# Antibody Fv variants against an EcoEI R protein C-terminal domain-containing protein

Target, an EcoEI R protein C-terminal domain-containing protein from Eubacteriales: MLYKYSDLAQQVLQTLLERYMNDGIRDIADTKILEQKEFQHFGSPMKIAKLFGSRAAYLQAVKELQDELYSA

Starting Fv: VH: EVQLVESGGGLVQPGGSLRLSCAASGFTISDYKMHWVRQAPGKGLEWVARIEPSDGETRYADSVKGRFTISADTSKNTAYLQMNSLRAEDTAVYYCAKQDSDPKIIGMDVWGQGTLVTVSS VL: DIQMTQSPSSLSASVGDRVTITCRASQDSRLFSYYLSAWYQQKPGKAPKLLIYWLDKLQSGVPSRFSGSGSGTDFTLTISSLQPEDFATYYCQQFRKNSSTFGQGTKVEIK

Computed backbone of the complex, before any changes:
């Protein structure tokens, strides 16, 4: 359930969704996406991962987002 | 040209079986989600099943679980619907459809012409 | 499963009229603030044609008189100026909660 994450973490996931919807980025799990300008106000990729607790927790959250996009 | 062509429909008795095929051309099915959607005469659309051919993951409507099996053969670029234990309420035109995996498109953007399945005594 | 209820089930309108068709989901189907939804047009004897996806994005080749919107659990298809070729049945669809469901359909007849 994506709504278990903090408000700021949810904003990161929503920004990933917007990149997927609008810009055709198919691999939203690639952490290089976090270096793009749309993510700069959240901080570095490391700081972003800490919003979820760890890099592994971040990747699990992205997998949950991907599952929501591909569940139908 | 992107096309889907269904085949295998026909008349079958209740309790019988039928296998539908959906041959794809102009794209590679392993890059997409493939769906079956049916429409009973004079009625609306009802989603039946889908498959992700890349990993074989499937989903089914509750009305067909345990009786229908969706599958794909990526070497033949074809999706299938195996229908067992058929009932009168399964009578419908069966469409196959491609769900575009392009991030900008989430709907079923290419549909076949449909194949009619009639289940009656 | 999320139930999708379309209204009206049918309508008659004149060429040039503004037409609105609504789908209501039985529960909130949004992902964050976004709707995983589509609209289709189907003419008799033909397969459905995708019109709208992601609530409000037009499929390639679809006239700009078609638009989509949403509020809460409601999704709306609007035809701003009905044309004779828009005589068809329209279906909404959603893609959340491990299933895909269609509305029952809305038949649009030209007066």
């Amino acid at each position: 359930m994506l709504y278990k994450y903090s408000d700021l973490a949810q904003q990161v996931l929503q920004t990933l969704l917007e990149r997927y919807m609008n810009d055709g980025i198919r691999d939203i799990a690639d952490t290089k996406i976090l270096e793009q300008k749309e993510f700069q106000h959240f901080g570095s990729p490391m700081k972003i991962a800490k919003l979820f607790g760890s890099r592994a927790a971040y990747l699990q959250a992205v997998k949950e987002l991907q599952d929501e996009l591909y569940s139908a | 040209e992107v096309q889907l062509v269904e085949s295998g429909g026909g008349l079958v008795q209740p309790g019988g079986s039928l296998r539908l095929s959906c041959a794809a051309s102009g794209f590679t099915i392993s890059d997409y989600k493939m769906h079956w959607v049916r429409q009973a005469p004079g009625k609306g659309l009802e989603w039946v099943a889908r498959i992700e051919p890349s990993d074989g993951e499937t989903r089914y409507a509750d009305s067909v679980k345990g009786r229908f099996t969706i599958s794909a053969d990526t070497s033949k670029n074809t999706a299938y619907l195996q229908m067992n234990s058929l009932r009168a309420e399964d009578t419908a035109v069966y469409y196959c459809a491609k769900q575009d995996s392009d991030p900008k498109i989430i709907g079923m953007d290419v549909w076949g012409q449909g194949t009619l399945v009639t289940v009656s005594s | 499963d999320i139930q999708m209820t379309q209204s009206p089930s049918s309508l008659s309108a004149s060429v040039g009229d503004r037409v609105t068709i609504t789908c209501r989901a039985s529960q909130d189907s949004r992902l964050f603030s976004y709707y995983l939804s589509a609209w289709y047009q189907q003419k008799p004897g033909k397969a459905p044609k995708l019109l709208i996806y992601w609530l409000d994005k037009l499929q390639s080749g679809v006239p700009s008189r078609f638009s989509g919107s949403g509020s809460g659990t409601d999704f709306t298809l609007t035809i701003s100026s009905l044309q004779p070729e828009d005589f068809a049945t329209y279906y909404c669809q959603q893609f959340r909660k491990n299933s895909s469901t269609f509305g029952q359909g809305t038949k649009v007849e030209i007066k």

The site was largely helical, combining hydrophobic target residues (Leu2, Leu13, Leu17, Met21, Leu69, Tyr70) with acidic Glu18 and Glu68. Loops contributed Gly24, Arg26 and the C-terminal Ser71 and Ala72. Numbering is sequential along each chain, and residues without a heavy-chain or light-chain label are the target's.

All structures and binding effects were computed, not measured. Each variant was built on and compared with the baseline, the best design up to that point.

## 1. Heavy-chain E52Y and light-chain L31W

Heavy-chain Glu52 had no steady target contact, whereas light-chain Leu31, in CDR-L1, rested against Leu17, Glu68 and Leu69. With both made aromatic, the modelled interaction got weaker. The variant could not be placed reliably. Tryptophan may have been too bulky for the space between the target helices, although the tyrosine could also have contributed.

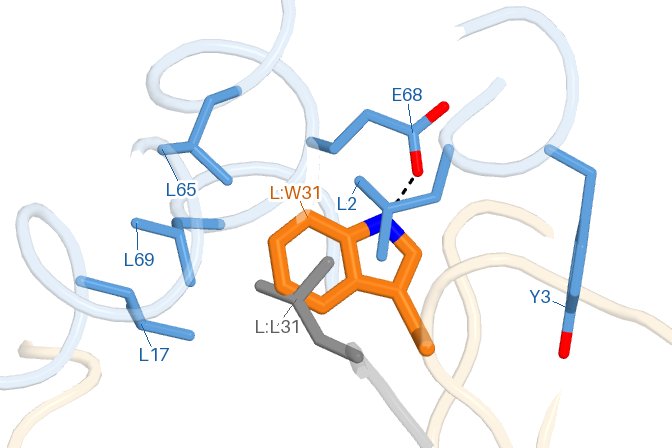
Light-chain L31W near target Leu17, Glu68 and Leu69, with the old side chain gray, the new one orange and target residues blue. These views use one predicted model apiece and draw its polar contacts as dashes; some don't hold up in repeat predictions, and the text doesn't count them.

## 2. Heavy-chain R50F and P103L, light-chain F95L

Heavy-chain Arg50 hydrogen-bonded to the backbone of Tyr70 and Ala72, heavy-chain Pro103 lay against Tyr20 and Gly24, and light-chain Phe95 touched Ala72. This variant scored below the baseline. No dependable binding mode emerged. Phenylalanine cannot replace arginine's hydrogen bonds, and removing proline may have loosened CDR-H3, but the effects could not be separated.

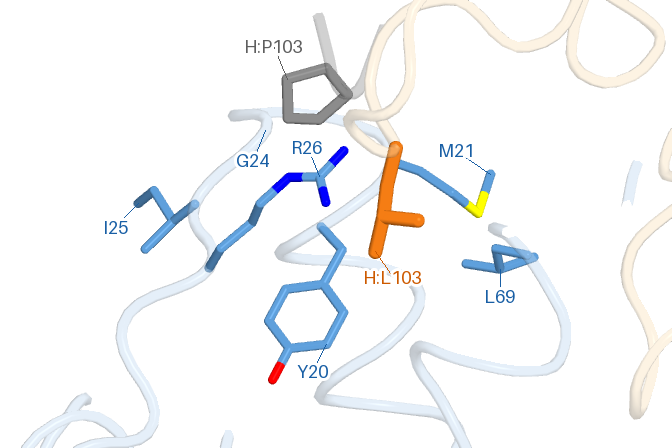
Heavy-chain P103L with target Tyr20, Gly24 and their neighbours.

## 3. Light-chain K57R and F95L

Light-chain Lys57, in CDR-L2, hydrogen-bonded to Asn22, while light-chain Phe95 met Ala72. The double mutant was predicted to bind more tightly and became the baseline.

Light-chain Arg57 kept the Asn22 bond, lay against Met21 and also bonded to its backbone. Light-chain Leu95 only grazed Ser71, and light-chain Lys97 gained contact with Glu68. Arginine's longer reach and extra donors plausibly suited the exposed carbonyls near this helix end, though neither mutation was tested alone.

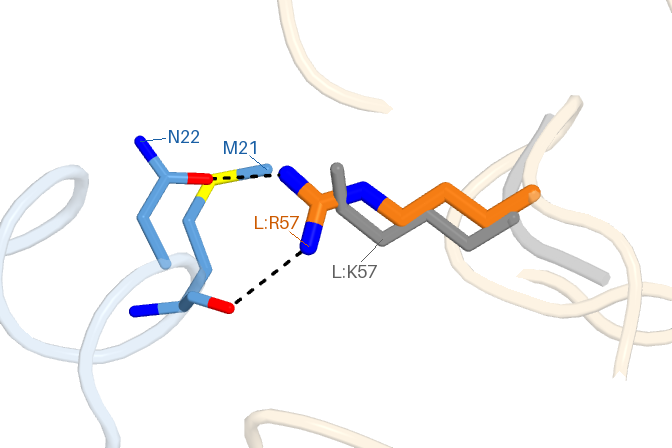
Light-chain K57R with target Met21 and Asn22.

## 4. Heavy-chain R50F and light-chain W54V

In the new baseline, heavy-chain Arg50 touched Ala72 and light-chain Trp54 covered Met21. Replacing both was predicted to diminish binding.

Heavy-chain Phe50 found no steady partner, while light-chain Val54 still reached Met21. Light-chain Tyr34 lost Gln14 and exchanged its Glu18 hydrogen bond for one to Asn22. That shift suggested that the large tryptophan, the arginine or both had helped position the neighbouring contacts.

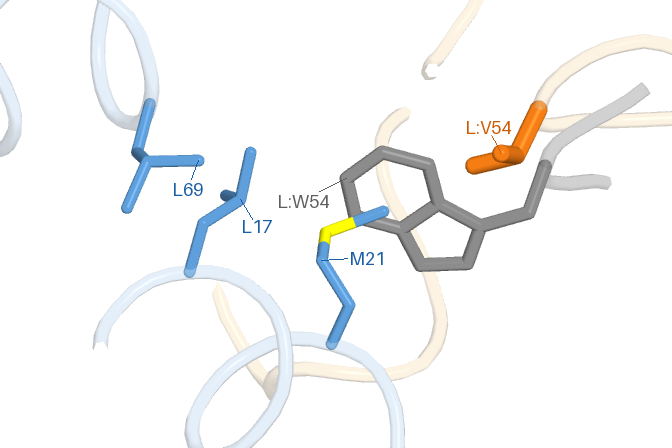
Light-chain W54V with target Leu17, Met21 and Leu69.

## 5. Light-chain Y34D, L95F and S100T

Light-chain Tyr34 lay along Gln14, Leu17, Glu18 and Met21 and hydrogen-bonded to Glu18. Light-chain Leu95 brushed Ser71, and light-chain Ser100 touched Ala72. The modelled interface deteriorated.

Light-chain Phe95 regained Ala72, but light-chain Asp34 and Thr100 made no steady contact. CDR-L1 also shifted, with light-chain Leu31 leaving Leu17 and Glu68 for Leu2. Aspartate was a likely cause, since it removed a broad ring and brought negative charge toward Glu18.

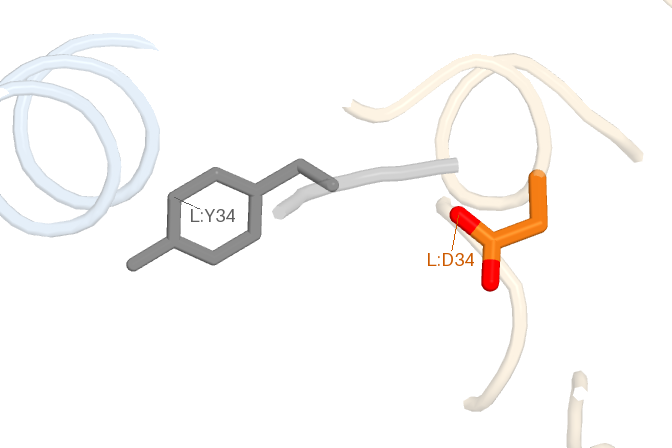
Light-chain Y34D, with the old binder laid onto the new pose and no target residue close enough to be drawn.

## 6. Light-chain Y34P and R57Y

Light-chain Tyr34 spanned the helix from Gln14 to Met21, and light-chain Arg57 bonded to Met21 and Asn22. With both mutated, the Fv was predicted to bind much more weakly. Its position on the target became uncertain. Proline offers neither an aromatic face nor a hydroxyl, and tyrosine probably could not reproduce arginine's hydrogen bonds.

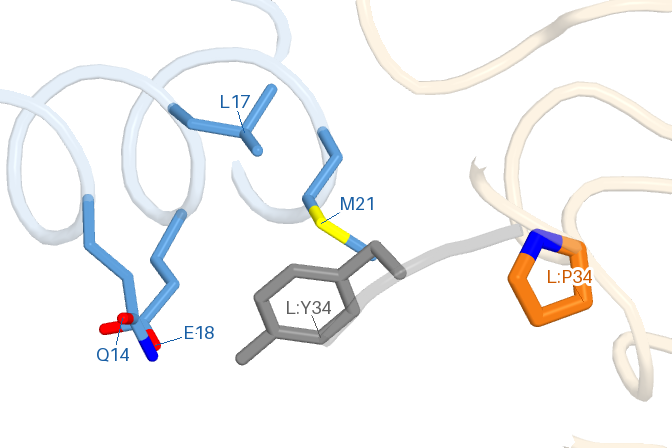
Light-chain Y34P, laid onto the earlier design's pose, with target Gln14, Leu17, Glu18 and Met21.

## 7. Heavy-chain K33L and R59W

Heavy-chain Lys33, in CDR-H1, touched Tyr70 and hydrogen-bonded to its backbone; heavy-chain Arg59 had no steady partner. The variant scored far below the baseline and yielded no trustworthy complex. Both mutations removed positive charge, which may matter near the carbonyls and terminal carboxylate of the target's tail.

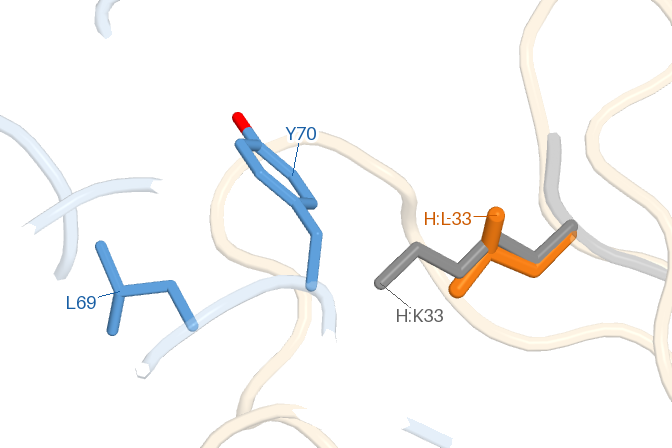
Heavy-chain K33L, laid onto the earlier design's pose, with target Leu69 and Tyr70.

## 8. Light-chain L31I and R57K

Light-chain Leu31 contacted Leu17 and Glu68, and light-chain Arg57 engaged Met21 and Asn22. These conservative mutations made the modelled interaction weaker.

Light-chain Ile31 kept both partners, but light-chain Lys57 only skimmed Met21 and Asn22, and heavy-chain Lys104 lost Asn22. The missing hydrogen bonds pointed to the lysine, implying that positive charge alone was not enough there.

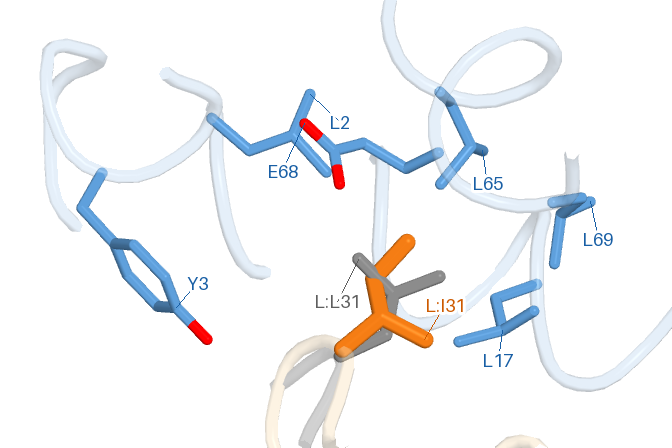
Light-chain L31I with target Leu17, Glu68 and surrounding residues.

## 9. Heavy-chain R50K, light-chain L31A and S33R

Heavy-chain Arg50 touched Ala72, light-chain Leu31 met Leu17 and Glu68, and light-chain Ser33 was marginally in contact with Gln14. Together, the mutations were predicted to diminish binding sharply. No reliable arrangement was found. Alanine may have left the hydrophobic patch unfilled, and the new arginine may have crowded CDR-L1; the lysine's share was unknown.

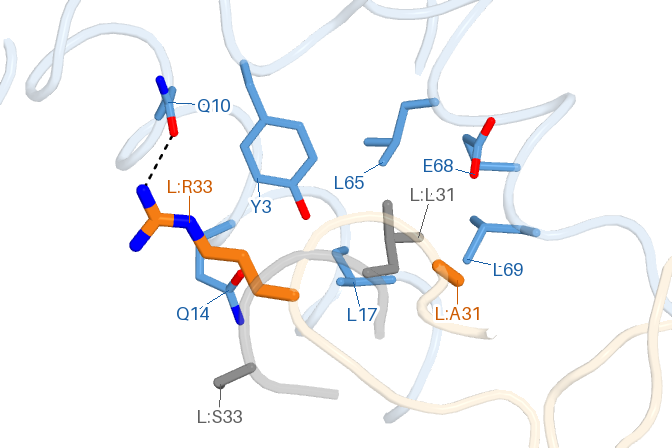
Light-chain L31A and S33R with target residues including Gln14, Leu17 and Glu68.

## 10. Heavy-chain P103M and light-chain S29I

Heavy-chain Pro103 rested on Tyr20, while light-chain Ser29 had no steady target contact. The modelled interface improved, and both mutations were carried forward.

Heavy-chain Met103 reached Ile25, Leu69 and Tyr70, a hydrophobic cluster that plausibly suited its flexible, nonpolar side chain. Light-chain Lys97 lost Glu68. Light-chain Ile29 made no steady contact either, but an indirect effect on its loop could not be excluded.

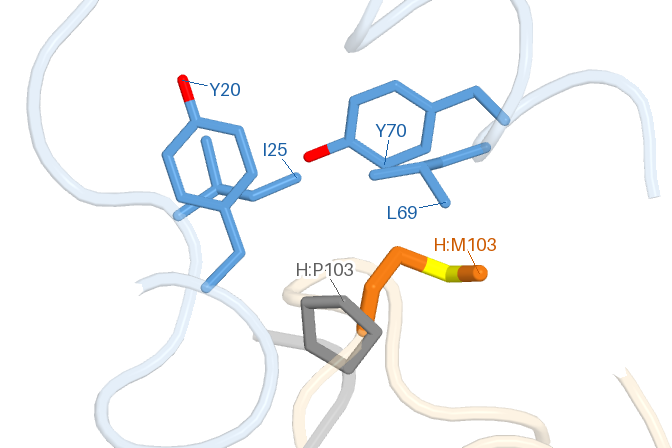
Heavy-chain P103M with target Tyr20, Ile25, Leu69 and Tyr70.

## 11. Light-chain Y34D and Y35R

Light-chain Tyr34 still covered Gln14, Leu17, Glu18 and Met21, whereas light-chain Tyr35 lacked a steady partner. The modelled interaction became much weaker, and the variant had no well-defined placement. As in variants 5 and 6, losing the ring and its Glu18 bond was a probable cause. The adjacent mutation may also have disturbed the loop.

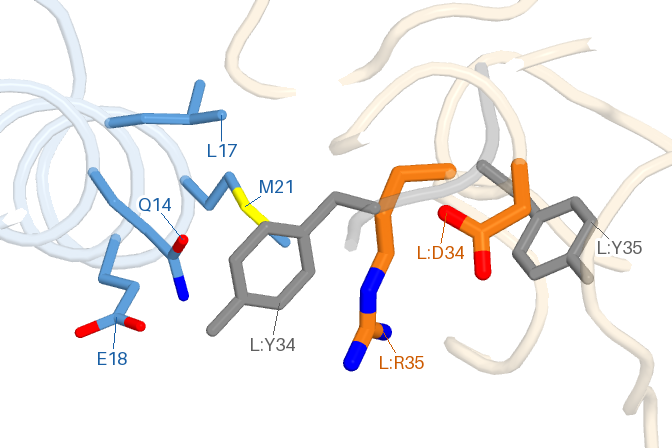
Light-chain Y34D and Y35R, laid onto the earlier design's pose, with target Gln14, Leu17, Glu18 and Met21.

## 12. Heavy-chain K33L and light-chain F32S

Heavy-chain Lys33 lay against Tyr70. Light-chain Phe32 nestled among Leu2, Tyr3, Gln10, Leu13 and Gln14, with its backbone bonded to Tyr3. This variant was predicted to bind far more weakly and could not be positioned with confidence. Serine presumably left the phenylalanine's pocket empty, but heavy-chain K33L had also accompanied a large loss in variant 7.

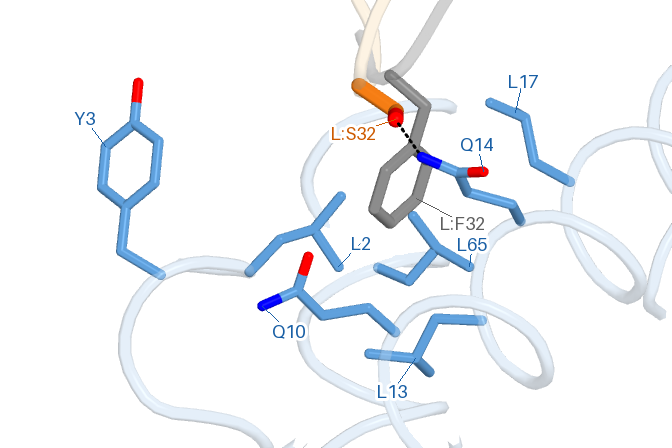
Light-chain F32S with target Leu2, Tyr3, Gln10, Leu13 and Gln14.

## 13. Heavy-chain D102N and light-chain L31I

Heavy-chain Asp102 touched Gly24 and shared a backbone-to-backbone hydrogen bond with Ile25; light-chain Leu31 contacted Leu17 and Leu69. The variant scored about level with the baseline, which was retained.

Heavy-chain Asn102 kept Gly24 but lost the Ile25 bond, and light-chain Ile31 touched Leu17, Glu68 and Leu69. Unless opposing effects cancelled, the acidic charge was dispensable and isoleucine was tolerated, supporting the lysine as the cause in variant 8.

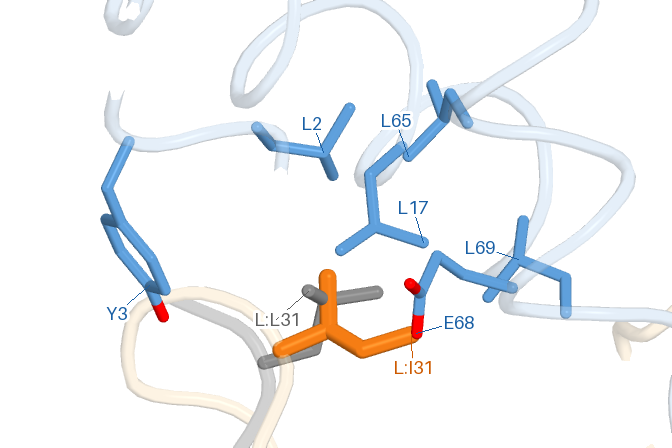
Light-chain L31I with target Leu17, Glu68, Leu69 and nearby residues.

## 14. Heavy-chain S101I and M103P, light-chain D56S

Heavy-chain Ser101 bonded through its backbone to Tyr70, heavy-chain Met103 contacted Ile25, Leu69 and Tyr70, and light-chain Asp56 had no steady partner. The combination was predicted to boost binding and became the baseline.

Heavy-chain Ile101 kept the backbone bond and added contact with Arg26, while the restored heavy-chain Pro103 met Tyr20 and Leu69. Light-chain Ser56 stayed clear of the target, but light-chain Trp54 gained Leu69 and light-chain Asn98 bonded to Ser71. Isoleucine may have helped by covering the aliphatic part of Arg26, though no mutation was isolated. Methionine was evidently not required in this setting.

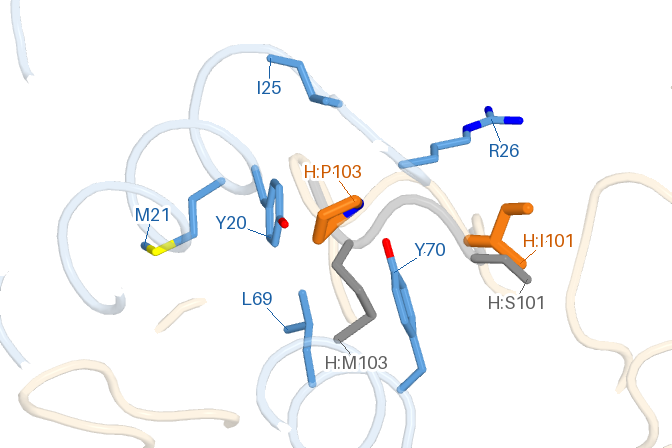
Heavy-chain M103P and S101I with target residues including Tyr20, Arg26, Leu69 and Tyr70.

## 15. Heavy-chain I101Y and light-chain R57V

Heavy-chain Ile101 contacted Arg26 and Tyr70, and light-chain Arg57 held Met21 and Asn22. The modelled interface deteriorated severely, leaving no credible binding geometry. Valine cannot form side-chain hydrogen bonds, and tyrosine may have been too large beside Arg26; either could have explained the loss.

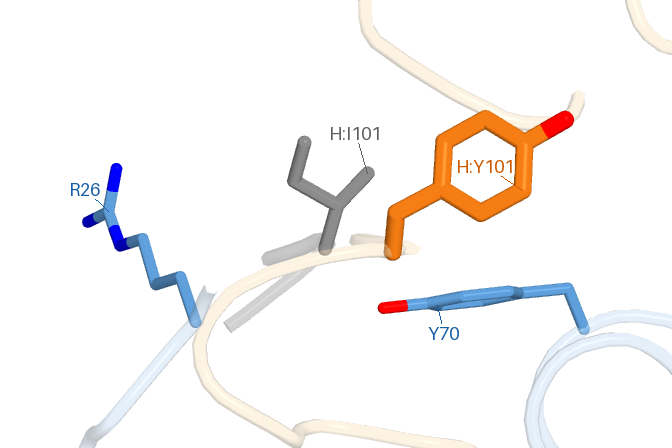
Heavy-chain I101Y with target Arg26 and Tyr70.

## Final design and target preferences

Variant 14 was the best design overall: VH: EVQLVESGGGLVQPGGSLRLSCAASGFTISDYKMHWVRQAPGKGLEWVARIEPSDGETRYADSVKGRFTISADTSKNTAYLQMNSLRAEDTAVYYCAKQDIDPKIIGMDVWGQGTLVTVSS VL: DIQMTQSPSSLSASVGDRVTITCRASQDIRLFSYYLSAWYQQKPGKAPKLLIYWLSRLQSGVPSRFSGSGSGTDFTLTISSLQPEDFATYYCQQLRKNSSTFGQGTKVEIK

It carried heavy-chain S101I and light-chain S29I, D56S, K57R and F95L. It scored far above the starting Fv, although its predicted interface was only moderately confident.

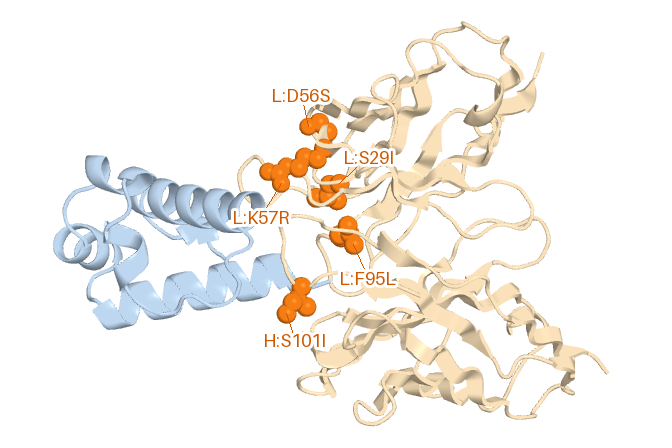
The final complex, with the target pale blue, the binder pale orange and side chains differing from the start as orange spheres.

With the caveat that mutations were always tested in groups, the predictions favored large hydrophobic side chains against the helices. Light-chain Phe32 filled the pocket by Leu2 and Leu13, light-chain Tyr34 covered Leu17 and Met21 while bonding to Glu18, and light-chain Trp54 met Met21 and Leu69. Light-chain position 31 suited a mid-sized aliphatic residue, leucine or isoleucine.

At the edges, the predictions favored basic hydrogen-bond donors: light-chain Arg57 at Met21 and Asn22, and heavy-chain Lys33 and Arg50 at the C-terminal backbone. Light-chain Arg96, never varied, formed a salt bridge with Glu68. In CDR-H3, heavy-chain Ile101 fitted beside Arg26, and heavy-chain position 103 accepted proline or methionine.

The disfavored variants suggested avoiding small or acidic replacements for the contacting light-chain aromatics, tryptophan or alanine at light-chain position 31, tyrosine at heavy-chain position 101, and substitution of light-chain Arg57 or heavy-chain Arg50 and Lys33.